# Reshaping a minibinder's interface with Fic

The target is the bacterial cell filamentation protein Fic.

Target sequence: MRIEDETVWLTQAQMVDLFGRERTVITKHINNIFKEKELVEKSNVHFLHTPISDKPVKFYSLDVIISVGYRVKSQRGTQFRIWANSILKVTY

Starting binder: SSPAEADLNFIKSFIEEGASPEAVALLFFVMVSINKKIGKKMSKEQIKKIKEILSKYFPDDKESLESLIYELAKKNGLSKKFADKFLKLFNN

All structures and binding effects here are predictions from modelled interfaces, not measurements.

## Contacts around target R76 and W83

The first mutant changes binder A to T at position 19, a loop site grazing target R76, and M to L at 31, beside target W83. This weakens predicted binding relative to the starting design, our first incumbent. T19 hydrogen-bonds to target R76 and L31 still meets W83, but binder E17 loses its salt bridge to R76, possibly a poor trade.

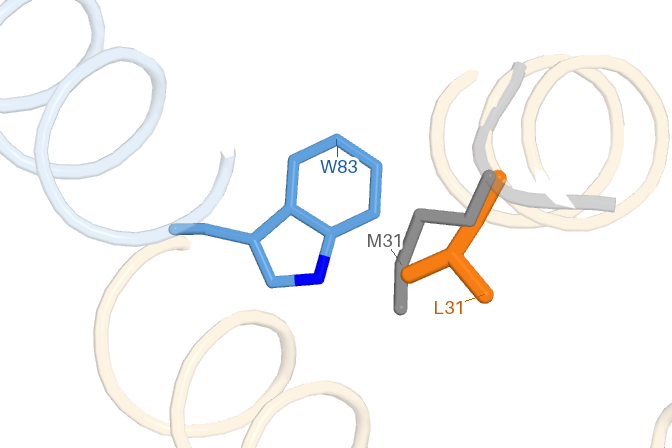
M to L at position 31 near target W83, with the old side chain gray, the new one orange and target residues blue. Dashes in these pictures mark polar contacts in a single prediction; the discussion ignores those that don't recur across predictions.

Next come E to Y at position 17 and L to V at 27, which touch target Q75 and R76, and L18, respectively. The mutant is flagged as probably looser than the incumbent. V27 keeps its partner, while Y17 lies against target Q75 and Q79. The lost charge pair with R76 may be the cost.

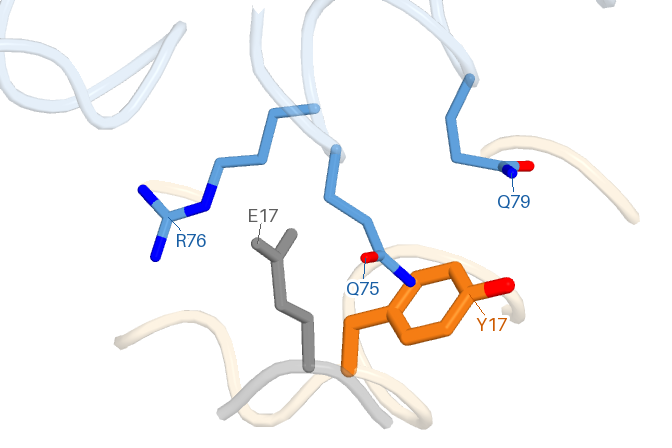
E to Y at position 17, with target Q75, R76 and Q79.

Three replacements follow: D to W at position 7, E to V at 17 and I to F at 38. The originals hydrogen-bond to target W83, pair with R76 and contact I87, respectively. If tested, this mutant should come out far behind the incumbent. F38 additionally reaches target L88, but that apparently cannot offset losing both the hydrogen bond and the salt bridge.

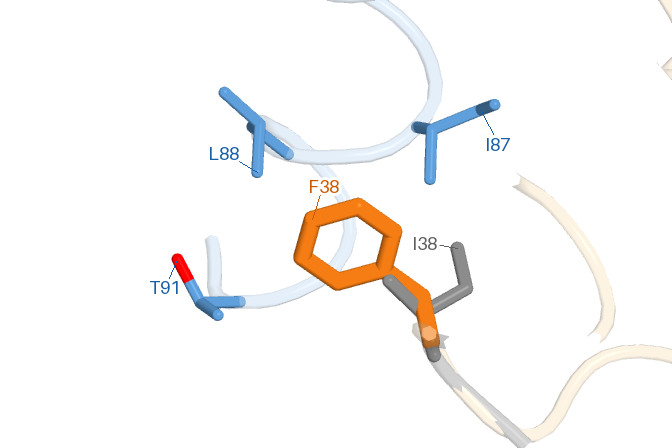
I to F at position 38, with target I87, L88 and T91.

## The second helix and its neighbours

F to R at position 29, next to target V8, accompanies I to H at 34, nestled among target L62, I66, F80 and W83. On this prediction, binding becomes much weaker. R29 still meets target V8, but H34 retains only I66 and W83. Both bring polar groups to greasy surfaces, a likely penalty.

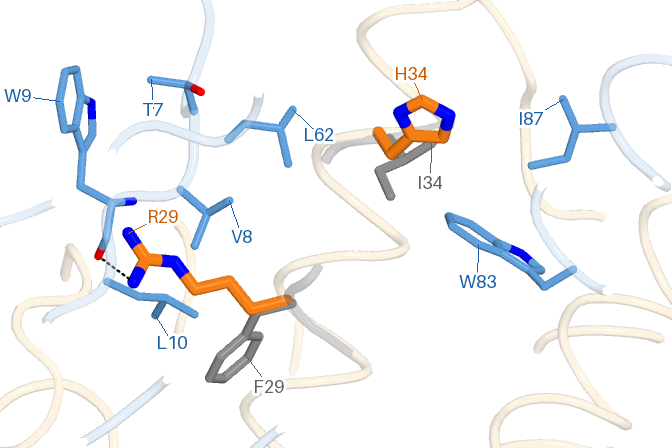
I to H at position 34 and F to R at 29, with target residues including V8, L62 and W83.

Binder F10 covers target Q79, F80 and W83, while N35 skims W83. With F to Q at position 10 and N to K at 35, the mutant is predicted to bind about as well as the incumbent. Q10 keeps only target W83, which K35 now also leans against, perhaps compensating.

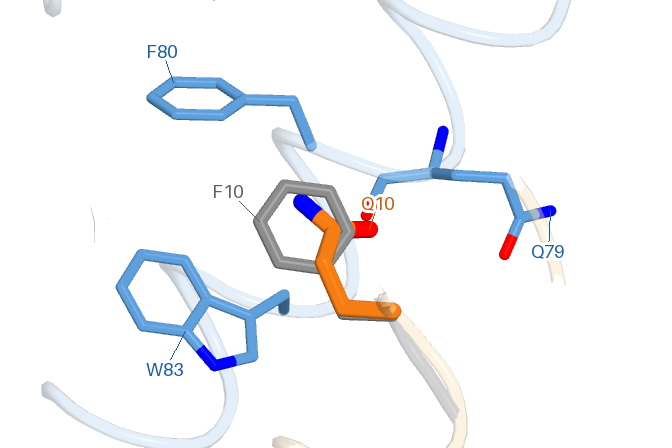
F to Q at position 10, with target Q79, F80 and W83.

Binder S33 hydrogen-bonds to the backbone of target V8 and touches L62; binder F82 has no lasting partner. Replacing S with N at position 33 and F with Y at 82 leaves predicted binding essentially unchanged. N33 preserves both interactions and adds target T7, and Y82 reaches target E6. Extra contacts need not bring a gain.

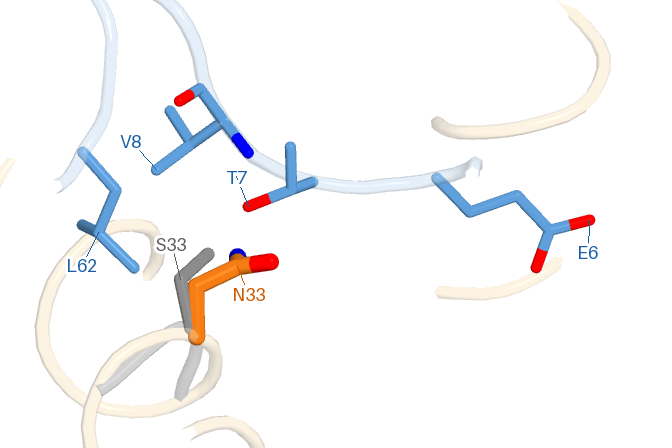
S to N at position 33, with target E6, T7, V8 and L62.

F to M at position 10, on the target's Q79, F80 and W83 patch, is paired with V to W at 30, against target I65. The pair is flagged as probably far looser than the incumbent. The model cannot place this binder reliably, so its contacts are unknown, though tryptophan may simply be too large for position 30.

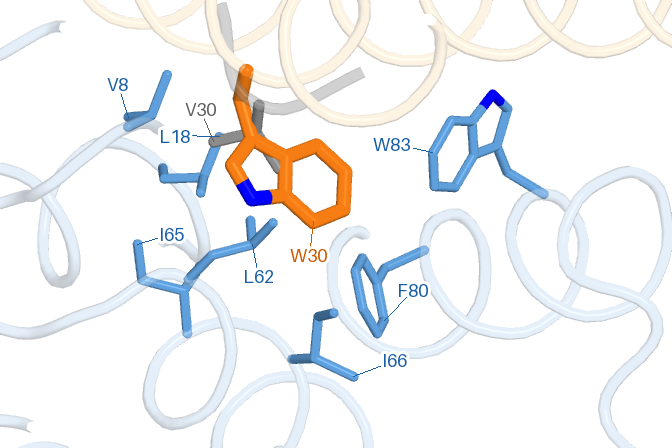
V to W at position 30, with target residues including L62, I65 and F80.

Now F to L at position 10, on the same patch, joins E to K at 22, close to target D17, and G to A at 77, a loop site without a steady contact. If tested, this mutant should come out ahead, and it becomes the incumbent. Binder L10 retains target Q79 and W83, K22 forms a salt bridge with target D17, and A77 makes a backbone hydrogen bond with target W9. Turning like charges into opposite ones plausibly helps, though no replacement is isolated.

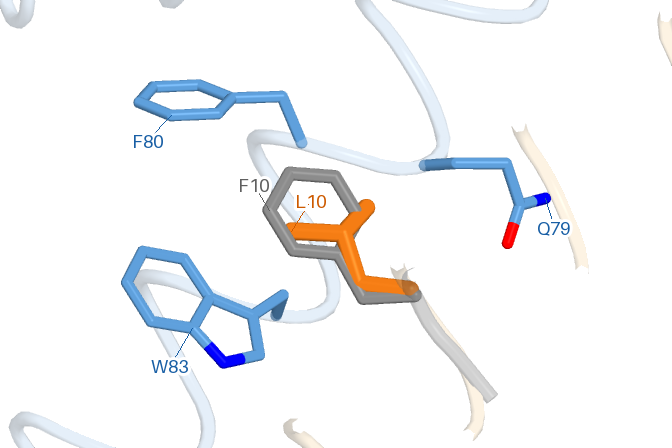
F to L at position 10, with target Q79, F80 and W83.

## The loops and the rim

A to Y at position 19, just within reach of target R76, comes with K to Y at 74, which has no regular partner. The prediction is for weaker binding than the incumbent's. Y19 rests against target R76 and Y74 against P51; these added contacts do not explain the decline.

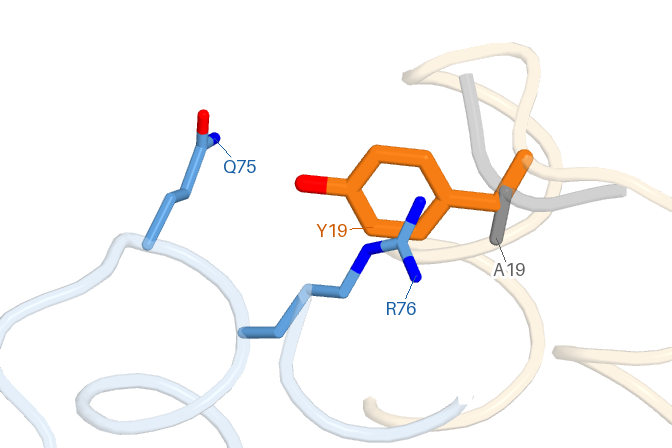
A to Y at position 19, with target Q75 and R76.

The next mutant has A to V at position 6, G to F at 18 and A to R at 77. Binder A6 brushes target W83 and S86, G18 brushes R76, and A77 bonds to W9. It is predicted to bind worse. V6 fits closer and F18 adds little, while R77 trades the backbone bond for contact with target L48, possibly unseating the loop.

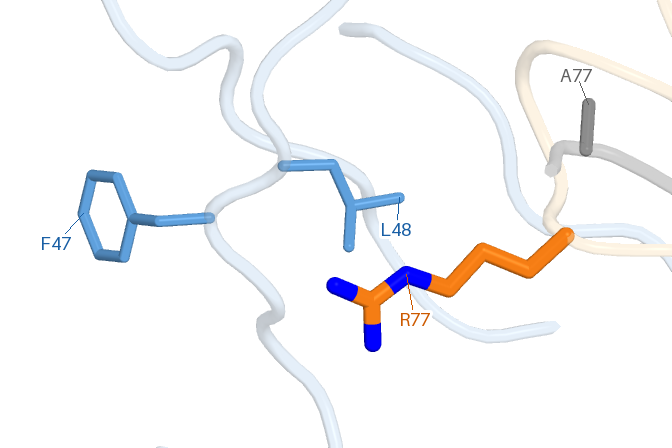
A to R at position 77 near target F47 and L48, with the old binder overlaid on the new pose.

## The hydrophobic centre and the target's V8 loop

I to M at position 34, in the target's hydrophobic pocket, is combined with K to A at 81, off the interface. Predicted binding is about unchanged, so the incumbent stays. M34 gives up target L62 and F80 but gains I87 and L88, while binder V30 picks up F80. A flexible nonpolar chain seems an even exchange.

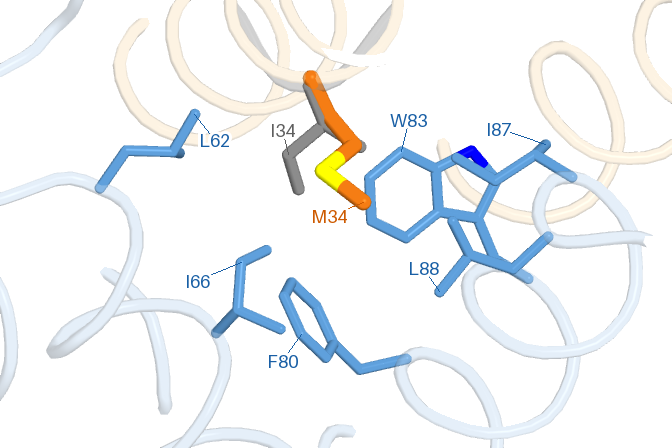
I to M at position 34, with target L62, I66, F80, W83, I87 and L88.

F to I at position 29, now only glancing off target V8, accompanies S to L at 33, which bonds to that residue's backbone. This mutant is flagged as probably tighter and takes over as incumbent. I29 settles against target V8, L33 spans E6, T7 and V8, and binder L26 gains target L10. A snugger nonpolar fit seems to outweigh the lost hydrogen bond.

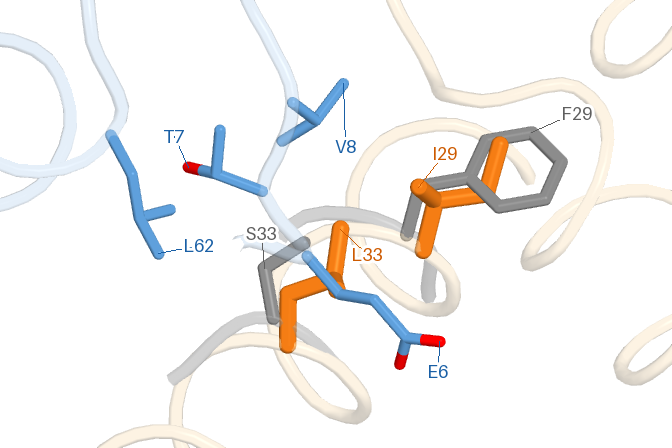
S to L at position 33 and F to I at 29, with target E6, T7, V8 and L62.

Then come I to P at position 29, against target V8, and V to H at 30, against I65. If tested, the mutant should fall far behind the incumbent. P29 loses its contact, H30 turns to target L62, and binder I34 loses I66 and F80. Proline may distort the helix, and histidine may crowd the centre.

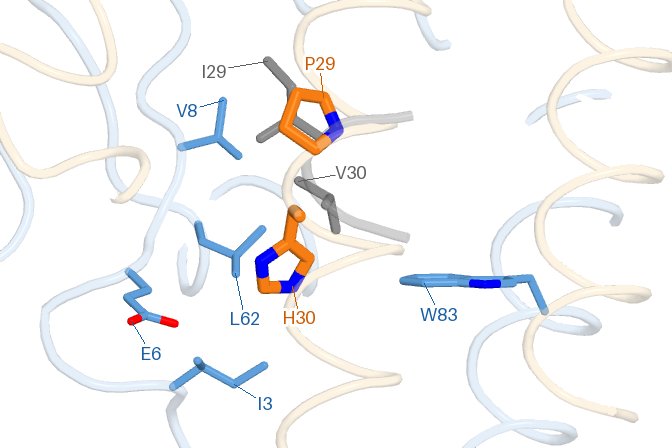
V to H at position 30 and I to P at 29 near target V8, L62 and W83, with the old binder overlaid on the new pose.

## The first helix and the flanking contacts

Binder L10 now touches target Q79, F80 and W83, and K37 pairs with D63. L to N at position 10 with K to R at 37 would, on this prediction, make binding weaker. R37 keeps the salt bridge and binder S79 and K81 find target D5, but N10 holds only W83. Reduced coverage may matter, although glutamine was tolerated here alongside K35.

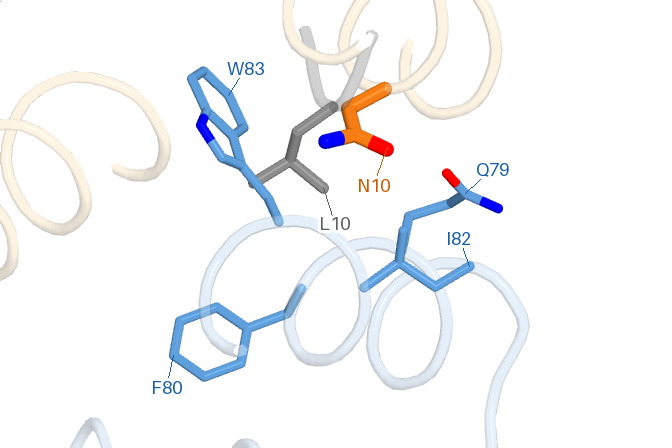
L to N at position 10, with target Q79, F80, I82 and W83.

D to E at position 7, hydrogen-bonded to target W83, joins A to L at 19, at the edge of R76. This mutant is predicted to bind far worse. Both new side chains touch those partners, but the hydrogen bond disappears, as does binder K22's salt bridge. Aspartate's exact reach may matter more than its charge.

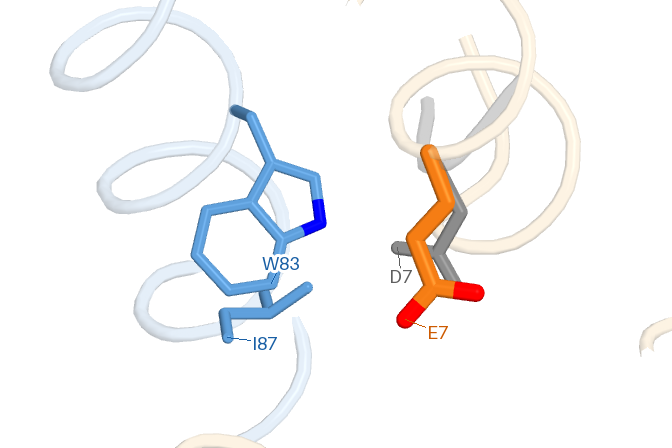
D to E at position 7, with target W83 and I87.

Binder F14 lies against target L18 and R76, and I34 fills the central pocket. F to D at position 14 with I to W at 34 greatly weakens predicted binding. The binder shifts: D14 bonds to target Q75, W34 meets I66, Y70 and A84, and binder D7 loses its hydrogen bond. An overfilled pocket and a lost hydrophobic contact could both contribute.

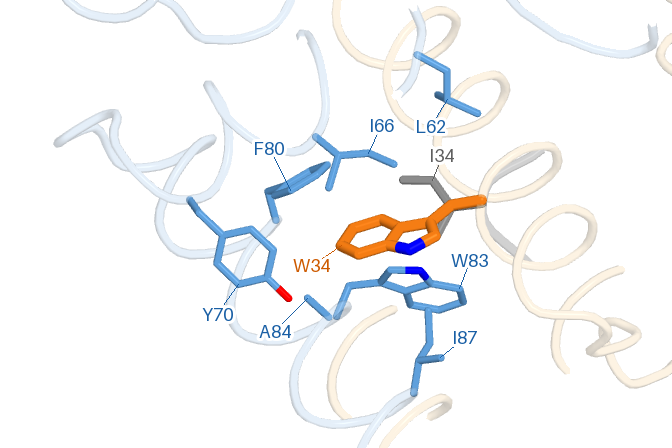
I to W at position 34, with target residues including I66, Y70, W83 and A84.

A to L at position 23, lightly touching target D17, L18 and R76, comes with L to Y at 26, against target L10, Q14 and L18. The mutant is flagged as probably looser. L23 presses on target D17 and L18, while Y26 hydrogen-bonds to Q14 but abandons both leucines. Binder K22's salt bridge also breaks, suggesting crowding.

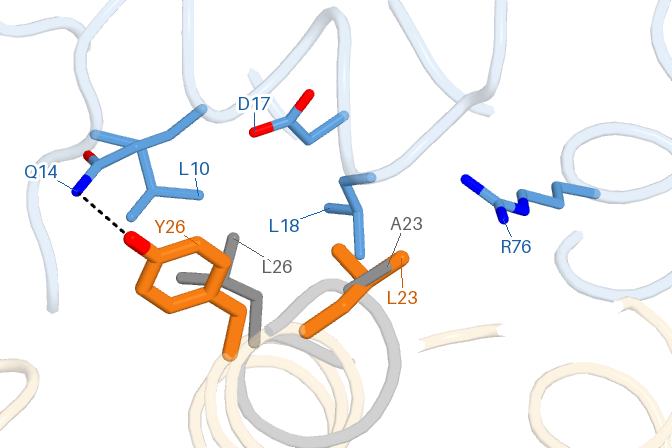
L to Y at position 26 and A to L at 23, with target L10, Q14, D17, L18 and R76.

S to A at position 13, beside target Q79, is paired with K to A at 75, against target F59. If tested, this mutant should come out ahead, making it the new incumbent. A13 keeps its contact, A75 only skims the target, and binder L72 gains target L10. Alanine may steady the helices and allow a closer approach.

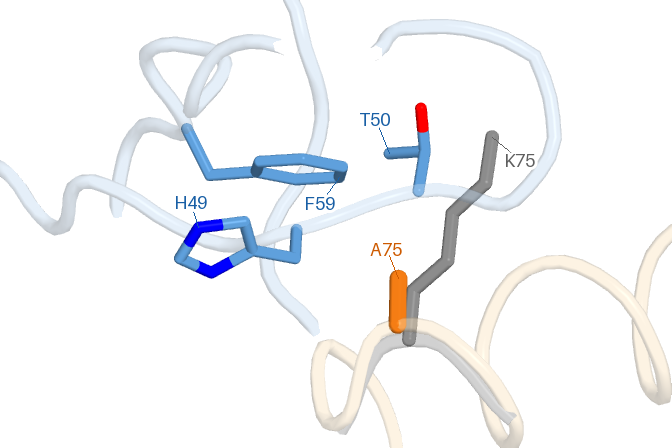
K to A at position 75, with target H49, T50 and F59.

## The complete interface

This last incumbent is the best overall, with a confidently modelled interface and much stronger predicted binding than the start. It carries binder L10, A13, K22, I29, L33, A75 and A77.

Final binder: SSPAEADLNLIKAFIEEGASPKAVALLFIVMVLINKKIGKKMSKEQIKKIKEILSKYFPDDKESLESLIYELAKANALSKKFADKFLKLFNN

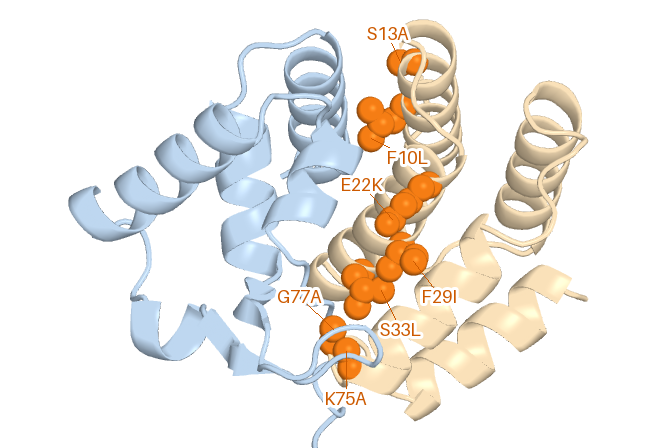
The final complex, with the target pale blue, the binder pale orange and side chains differing from the start as orange spheres.

The predictions favor a nonpolar centre of moderate size: binder V30 against target I65, and isoleucine or methionine at 34 against target I66 and W83. Around it they favor binder L10 by target F80, F14 and L26 by target L18, and aliphatic residues at 29 and 33 along target V8.

At the rim, they favor binder D7 bonding to target W83, an acid at 17 for target R76, bases at 22 and 37 for target D17 and D63, and alanine at 77 by target W9. They disfavor mutants with tryptophan or histidine at 30 or 34, proline or arginine at 29, or anything larger than alanine at 19. Since replacements always came in groups, each single-position preference remains an inference.